The target was a DUF4259 domain-containing protein from Pedobacter.

Target sequence: MGAWGIKNFENDTAVDWLNDFQPEGNTAEIEEILDQVLAEKDFIDDEESFITLAFLELLAVKLNLTQTTMETNIAFPITRALIEKTIKATHKILFFENHSELRELWEESEEYTPWQDYQSFLIKILTDYLITAGPGKNMDEPLSPVDKNSAWLPPDWNKN

Starting nanobody, numbered sequentially along its chain: QVQLQESGGGLVQPGGSLRLSCAASGSISSKHRMGWYRQTPGNQRELVATIYSRGNLKYADSLKGRFTISRENAENTVYLQMNSLKPEDTAIYYCKYSEPSLPSGSTDYWGQGTQVTVSS

Folding the sequences together gives this model.
Amino acid sequence: MGAWGIKNFENDTAVDWLNDFQPEGNTAEIEEILDQVLAEKDFIDDEESFITLAFLELLAVKLNLTQTTMETNIAFPITRALIEKTIKATHKILFFENHSELRELWEESEEYTPWQDYQSFLIKILTDYLITAGPGKNMDEPLSPVDKNSAWLPPDWNKN
Amino acid sequence: QVQLQESGGGLVQPGGSLRLSCAASGSISSKHRMGWYRQTPGNQRELVATIYSRGNLKYADSLKGRFTISRENAENTVYLQMNSLKPEDTAIYYCKYSEPSLPSGSTDYWGQGTQVTVSS
Repeated sequence: MGAWGIKNFENDTAVDWLNDFQPEGNTAEIEEILDQVLAEKDFIDDEESFITLAFLELLAVKLNLTQTTMETNIAFPITRALIEKTIKATHKILFFENHSELRELWEESEEYTPWQDYQSFLIKILTDYLITAGPGKNMDEPLSPVDKNSAWLPPDWNKN
Repeated sequence: QVQLQESGGGLVQPGGSLRLSCAASGSISSKHRMGWYRQTPGNQRELVATIYSRGNLKYADSLKGRFTISRENAENTVYLQMNSLKPEDTAIYYCKYSEPSLPSGSTDYWGQGTQVTVSS
């Protein structure tokens, strides 16, 4: 692992957050962070942004859409509502002009375009998963991970 | 290292005004935010106002309009203008300096606090 990783657990804030993340089947703590990002009218601090992006990646990993080297033996219900809220918060961090401290840090690095492309990749595989799982009839129903042997698995980021 | 020097606290009557200042010195990052938090006994520190490196401002919703944060860029000094003070504004006010970074996140520095007391 290089000192400057673009993936969402390649930073100290995300790793520390994951180590302390103990949902016990309850997503209220992460949803509070997502709600703070969504409600922010002025400027989003880097910490909430690191955590939001970490959760975006965690959702993809728990649904078997991508892989991580982190331990993710953490159980919680994943719903359409949770995925959509996380994507909406992520979109705000990435694309709202002059609104995100984390984006400003990346904009000044040589890795800005790769970083943005990776986040967009995560959004796309999650969005495609929601399409493949069919239109949700209940926003709060728990969703199932894809079968790891399925022909529906998205492309691997590392193989492109 | 960053060092913070706060000033401007004290005793004031309800309806009065105070101006707090916080000067940052040492190894100052070009990408930093500064702000003010306050704390009453038995409670967690709460946000008052933050000013970001590009000039964006954030306020606690309940304080917007009465309190104004500003910055004097040449001196790395932030100010908190507090108007129409109420007894419930009585607290220790802390200056905070934060340096966001990749991949480590923010490094935070706190001032020692300055007492603001609003009492008749």

All structures and effects described here were predicted by a model, not measured, and real binding may differ.

## Leu57→Arg

Leu57, in the binder's CDR2 loop, only grazed target Asp42. The Leu57→Arg variant was expected to bind far more weakly than its parent, the starting nanobody. It could not be placed reliably on the target, so no contacts explained why a positive charge fared so poorly near an acid.

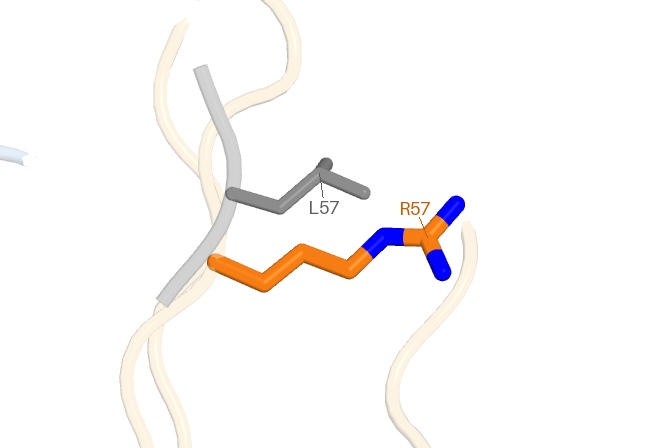
Leu57→Arg, with the old side chain gray and the new one orange; target residues, blue in close-ups, were too distant to be drawn. In every panel, a dashed line is a polar contact in that particular model; only those that persist from model to model count as bonds in the text.

## Ser101→Lys + Gly105→Leu

In CDR3, Ser101 lightly touched target Asp46, Phe50 and Leu105, while Gly105 brushed target Thr13, Asp46 and Phe50. Per the model, binding after Ser101→Lys + Gly105→Leu fell far below that of the parent. No dependable pose emerged. Larger side chains may have crowded the loop against the target, though neither mutation was examined alone.

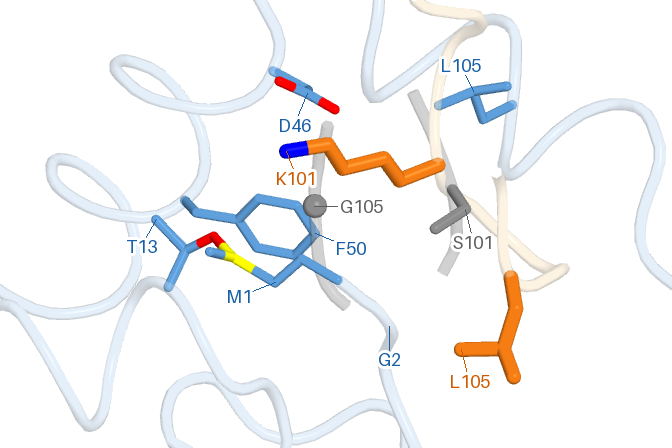
Ser101→Lys + Gly105→Leu near target Thr13, Asp46, Phe50 and Leu105.

## Tyr52→Leu + Ser104→Asp

Tyr52 of CDR2 rested against target Phe43 and Glu101 and hydrogen-bonded to Asp45; Ser104 of CDR3 skimmed target Asp12 and Thr13. Incorporating Tyr52→Leu + Ser104→Asp was predicted to reduce affinity sharply, and the new contacts were uncertain. Leucine lacked the ring and hydroxyl, and aspartate brought negative charge toward an acid. Either could have been responsible.

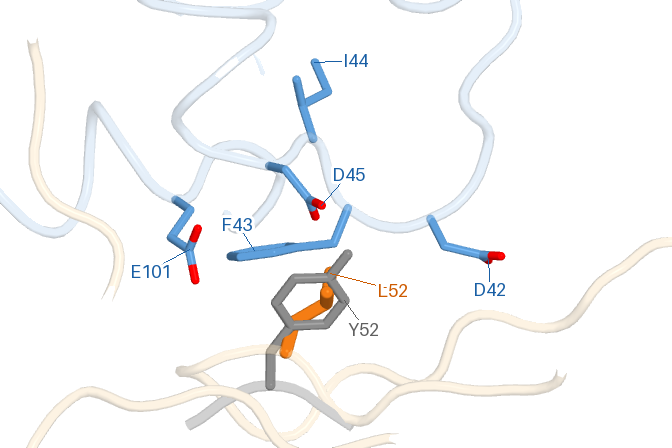
Tyr52→Leu, overlaid on the parent's pose, with target Phe43, Asp45 and Glu101.

## Asn56→Gln + Leu57→Thr

Binder Asn56 lay against target Phe43 and hydrogen-bonded to the backbone of Asn98, while binder Leu57 grazed target Asp42. For Asn56→Gln + Leu57→Thr, the computed consequence was weaker binding. The complex was poorly defined. Glutamine's extra methylene might have misplaced the amide, or β-branched threonine might have disturbed CDR2.

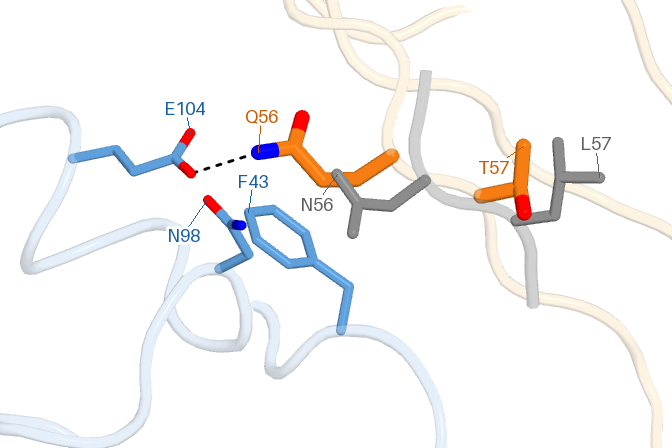
Asn56→Gln + Leu57→Thr beside target Phe43, Asn98 and Glu104.

## Pro100→Lys

Pro100 of CDR3 sat against target Asp46, Glu101 and Leu105. Upon Pro100→Lys, the modelled complex formed more readily, and this variant became the parent.

Lysine kept the packing with target Asp46 and Leu105 and added a salt bridge to Asp46. It probably suited this mixed patch because its hydrocarbon stem could cover nonpolar surface while its amine met the acid. Elsewhere, binder Asn56 switched its hydrogen bond from target Asn98 to Glu104, and binder Pro103 and Ser106 lost theirs to target Asp12 and Asp46, respectively.

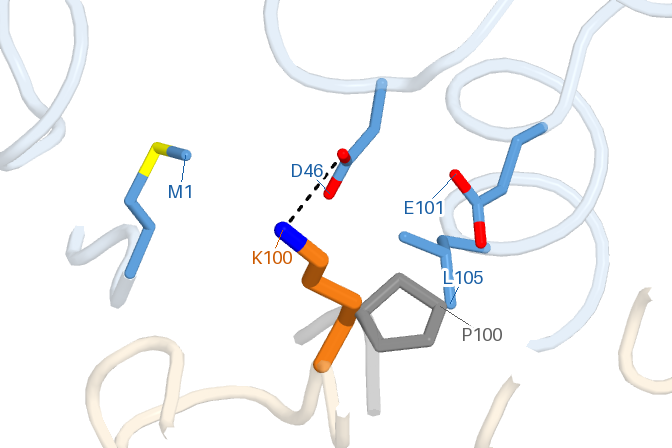
Pro100→Lys among target Asp46, Glu101 and Leu105.

## Tyr52→Glu + Asn56→Ser

Binder Tyr52 and Asn56 both leaned on target Phe43, and they hydrogen-bonded to target Asp45 and Glu104, respectively. With Tyr52→Glu + Asn56→Ser, the binder appeared in the model to bind much less tightly. No pose could be trusted, but lost aromatic packing, a carboxylate facing acids and serine's shorter reach were all plausible costs.

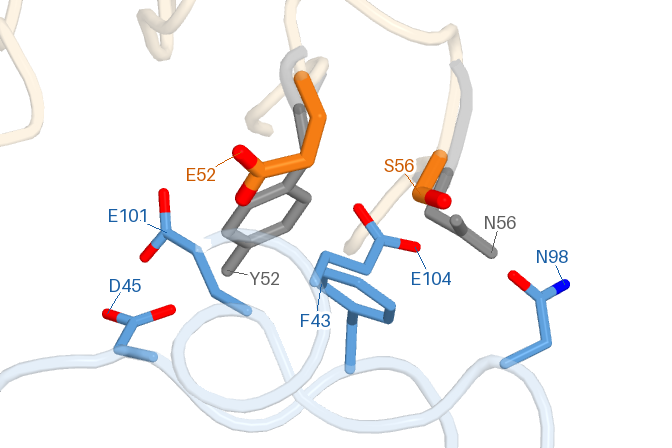
Tyr52→Glu + Asn56→Ser, overlaid on the parent's pose, with target Phe43, Asp45, Glu101 and Glu104.

## Tyr52→Phe

Tyr52→Phe removed only the hydroxyl from a binder residue that contacted target Phe43, Asp45 and Glu101. This variant was expected to bind far more weakly than the parent, and its placement was unresolved. Since the ring remained, the result suggested that the hydroxyl's hydrogen bond to target Asp45 was an important anchor.

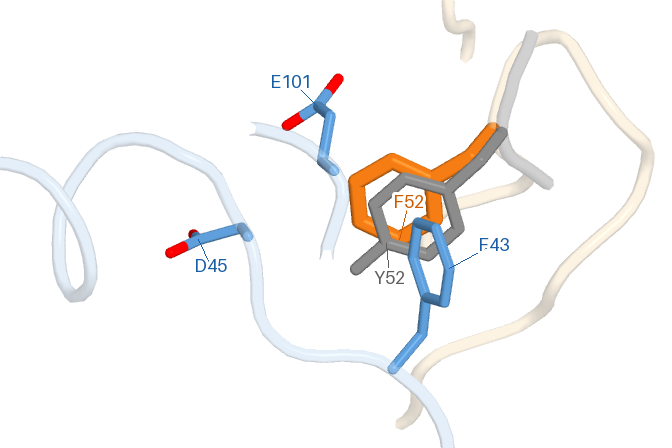
Tyr52→Phe facing target Phe43, Asp45 and Glu101.

## Tyr59→Asn

Tyr59 of CDR2 made only glancing contact with target Asp42. Per the model, binding after Tyr59→Asn dropped steeply, leaving no reliable pose. So small a contact did not explain the loss; the ring may instead have supported the nanobody's own structure.

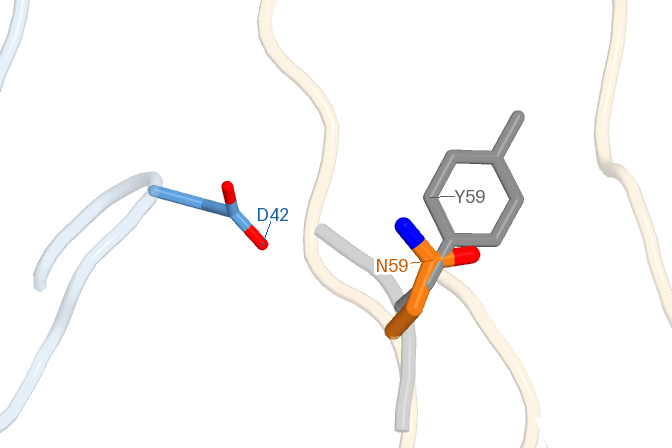
Tyr59→Asn near target Asp42.

## Ser30→Arg + Lys100→Pro

Ser30 of CDR1 had no lasting contact with the target, whereas binder Lys100 paired with target Asp46 and lay against Leu105. Incorporating Ser30→Arg + Lys100→Pro was predicted to reduce affinity greatly, and the interface was left undefined. Restoring proline presumably surrendered the earlier gain, but this loss was larger, hinting that Arg30 carried its own cost.

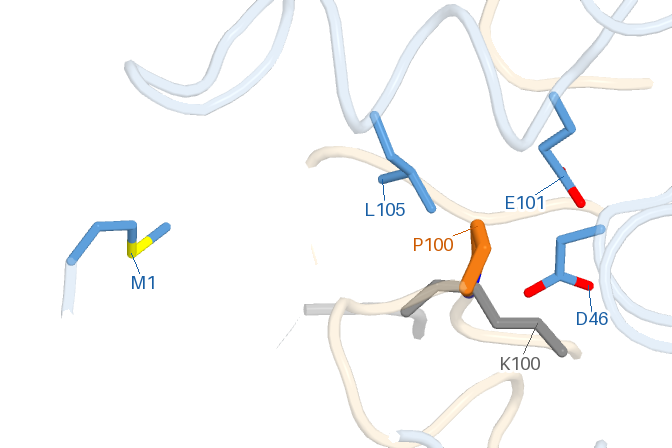
Lys100→Pro with target Asp46, Glu101 and Leu105.

## Ser53→Arg + Pro103→Gly

Ser53 of CDR2 had no consistent partner on the target, and Pro103 of CDR3 just reached target Ala3. Upon Ser53→Arg + Pro103→Gly, the complex was predicted to form more readily, and both mutations were carried forward.

Arg53 made a salt bridge with target Glu108, and Gly103 brushed target Gly2 and Ala3. Binder Arg33 lost its packing against target Asp45. The new charge pair or a more flexible CDR3 could have helped, but their contributions could not be separated.

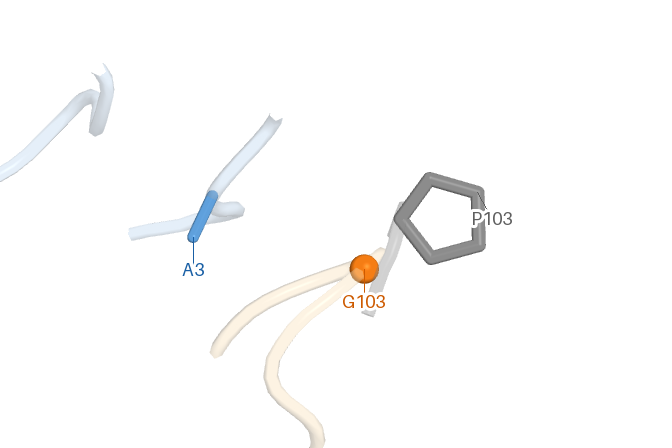
Pro103→Gly beside target Ala3.

## Leu102→Tyr

Leu102 of CDR3 nestled against target Leu105 and Trp106 and shared a backbone hydrogen bond with target Ala3. The computed consequence of Leu102→Tyr was much weaker binding. Although the new contacts could not be established, this nonpolar site may have been too confined for a long, rigid ring with a polar tip.

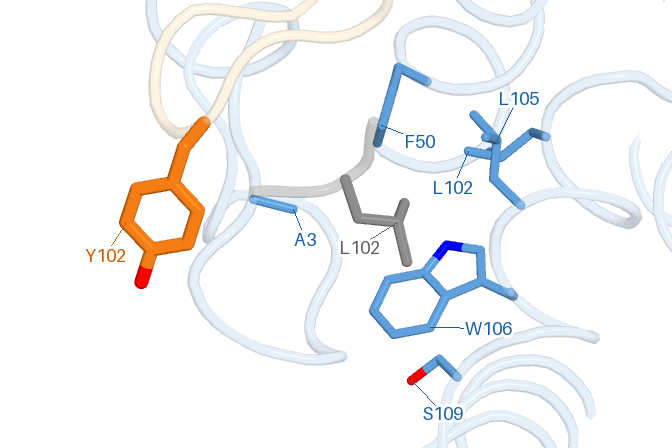
Leu102→Tyr, overlaid on the parent's pose, with target Ala3, Phe50, Leu105 and Trp106.

## Tyr52→Leu + Leu57→Asn

Binder Tyr52 still engaged target Phe43, Asp45 and Glu101, while binder Leu57 skirted target Asp42. With Tyr52→Leu + Leu57→Asn, the modelled binder appeared to hold the target far less tightly and found no convincing pose. Losing the tyrosine's hydrogen bond was a likely cause, although position 57 had also been sensitive on its own.

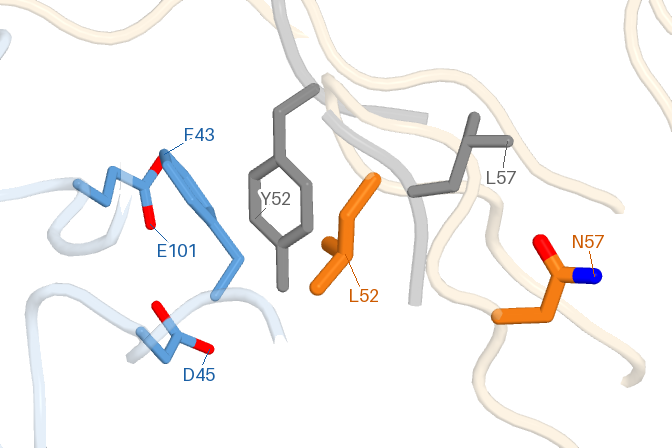
Tyr52→Leu + Leu57→Asn near target Phe43, Asp45 and Glu101.

## Gly103→Gln

Binder Gly103 touched target Gly2 and Ala3 only lightly. The Gly103→Gln variant was expected to bind about as tightly as the parent, which was retained. Glutamine made the same faint contacts, suggesting that this position had room for a side chain and did not require glycine's flexibility.

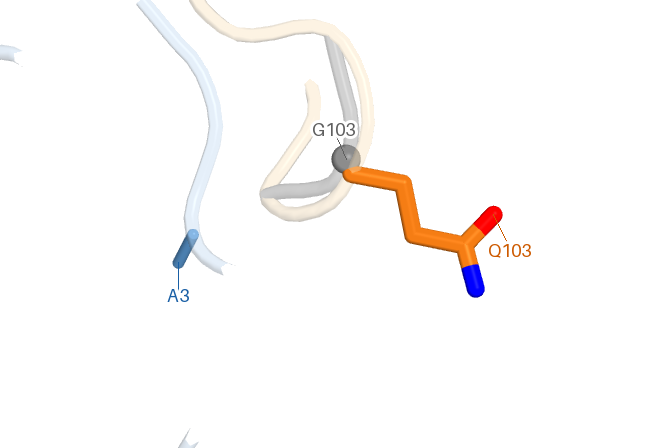
Gly103→Gln beside target Ala3.

## Leu57→Pro

Binder Leu57 remained in marginal contact with target Asp42. Per the model, binding after Leu57→Pro moved sharply downward, with no well-defined complex. Proline, which restricts the backbone and lacks an amide hydrogen, may have distorted CDR2. Taken with the arginine variant, this suggested that leucine helped hold the loop in shape.

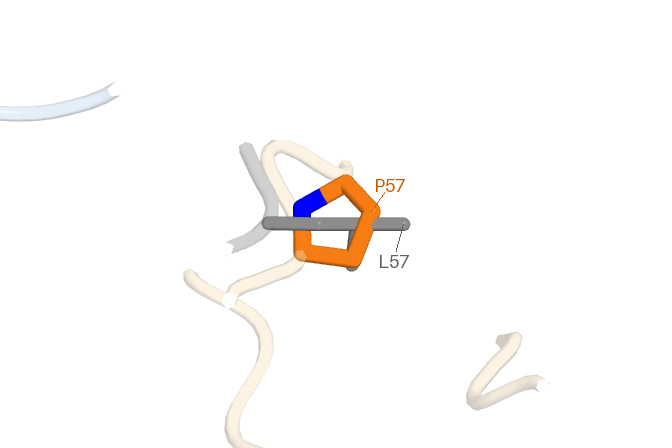
Leu57→Pro, with no target residue near enough to be drawn.

## Tyr52→Met + Leu57→Trp

Binder Tyr52 lay against target Phe43 and Glu101 and bonded to Asp45, while binder Leu57 scarcely met target Asp42. Incorporating Tyr52→Met + Leu57→Trp was predicted to lower affinity severely. The binding geometry was uncertain. Methionine offered no equivalent of the hydroxyl, and tryptophan's bulk may have unsettled the loop.

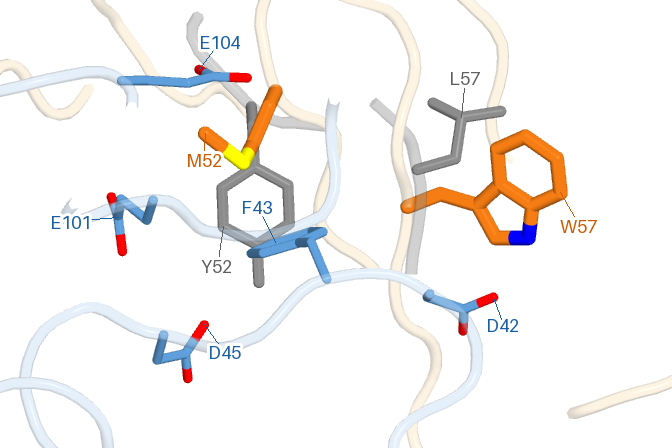
Tyr52→Met + Leu57→Trp with target Asp42, Phe43, Asp45 and Glu101.

## Lys31→Tyr

In the parent, Lys31 of CDR1 only brushed target Glu108. For Lys31→Tyr, the computed consequence was much stronger binding, and the variant became the parent.

The tyrosine lay along a target helix, against Glu101, Glu104, Leu105 and Glu108, and hydrogen-bonded to Glu104. Binder Gly103 also gained a backbone hydrogen bond with target Asp12. Meanwhile, binder Arg53 lost its salt bridge to target Glu108, and binder Lys58 its packing against target Asp42 and Phe43. A broad ring covering the leucine and the glutamates' hydrocarbon stems probably outweighed these losses.

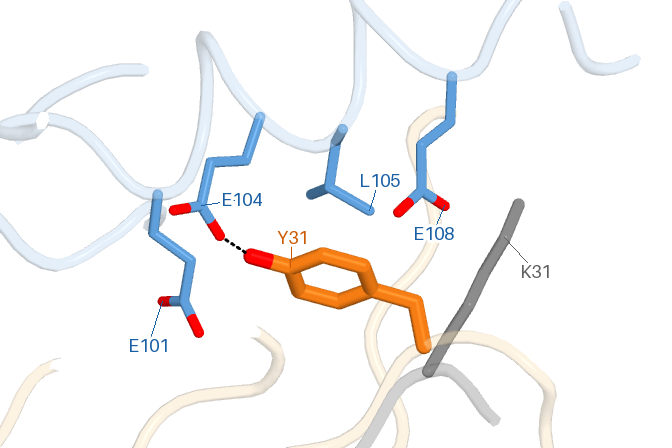
Lys31→Tyr with target Glu101, Glu104, Leu105 and Glu108.

## Tyr31→Arg

Binder Tyr31 covered target Glu101, Glu104, Leu105 and Glu108. Upon Tyr31→Arg, the modelled complex formed less readily, so tyrosine was kept. Arg31 made a salt bridge with target Glu108, and binder Arg53 regained its own, but the ring's packing and the hydrogen bond to target Glu104 were gone. Even on this acidic helix, a close fit seemed to be worth more than added charge pairs.

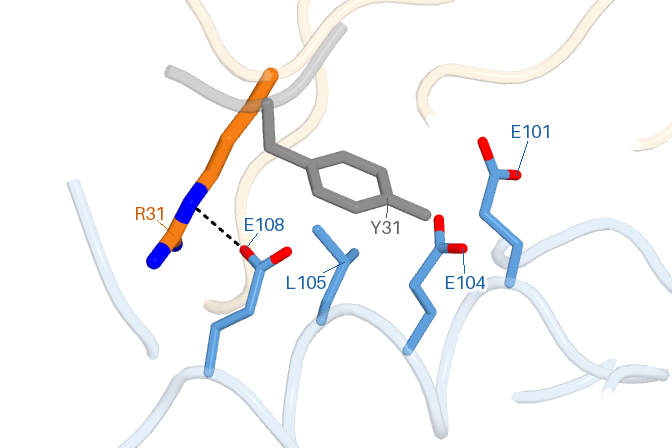
Tyr31→Arg with target Glu101, Glu104, Leu105 and Glu108.

## What the predictions favored

The best design carried Lys31→Tyr + Ser53→Arg + Pro100→Lys + Pro103→Gly. It was predicted to bind far more tightly than the starting nanobody, through a confidently modelled interface.

Final sequence: QVQLQESGGGLVQPGGSLRLSCAASGSISSYHRMGWYRQTPGNQRELVATIYRRGNLKYADSLKGRFTISRENAENTVYLQMNSLKPEDTAIYYCKYSEKSLGSGSTDYWGQGTQVTVSS

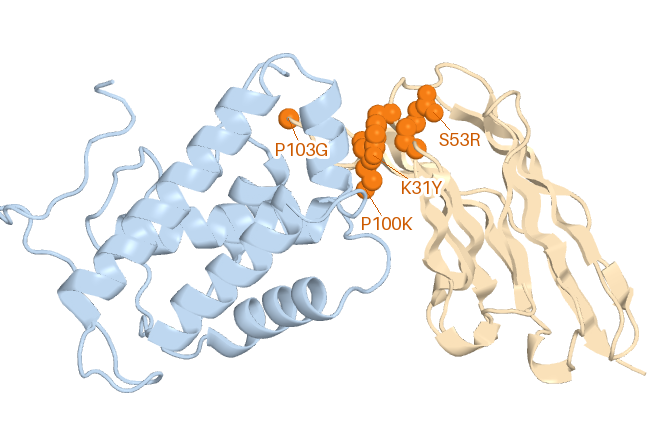
The final complex, with the target pale blue, the binder pale orange and the side chains that differ from the start as orange spheres.

The predictions favored a binder that met this acidic target with well-placed positive side chains. Binder Arg33 paired with target Asp45, Asp46 and Glu101; Arg54 with target Glu107 and Glu108; Lys58 with target Glu40 and Asp45; and Lys100 with target Asp46.

Among these charges, the model preferred tyrosine at binder positions 31 and 52, where it both packed and hydrogen-bonded to a carboxylate. Binder Leu102 supplied an aliphatic partner for target Leu105 and Trp106, and binder Asn56 rested on target Phe43. Binder position 103 bonded through its backbone in the final design and had earlier tolerated glutamine. The separate value of binder Arg53 remained unsettled.

The clearest changes to avoid in the binder, by these predictions, were removing the Tyr52 hydroxyl, enlarging Leu102 to tyrosine and exchanging Tyr31 for a basic residue. Every variant that altered Leu57 or Tyr59 was also disfavored, although both residues hardly touched the target. Extra positive charge was no general remedy: variants that introduced it at binder positions 30, 57 or 101 were all predicted to bind much more weakly.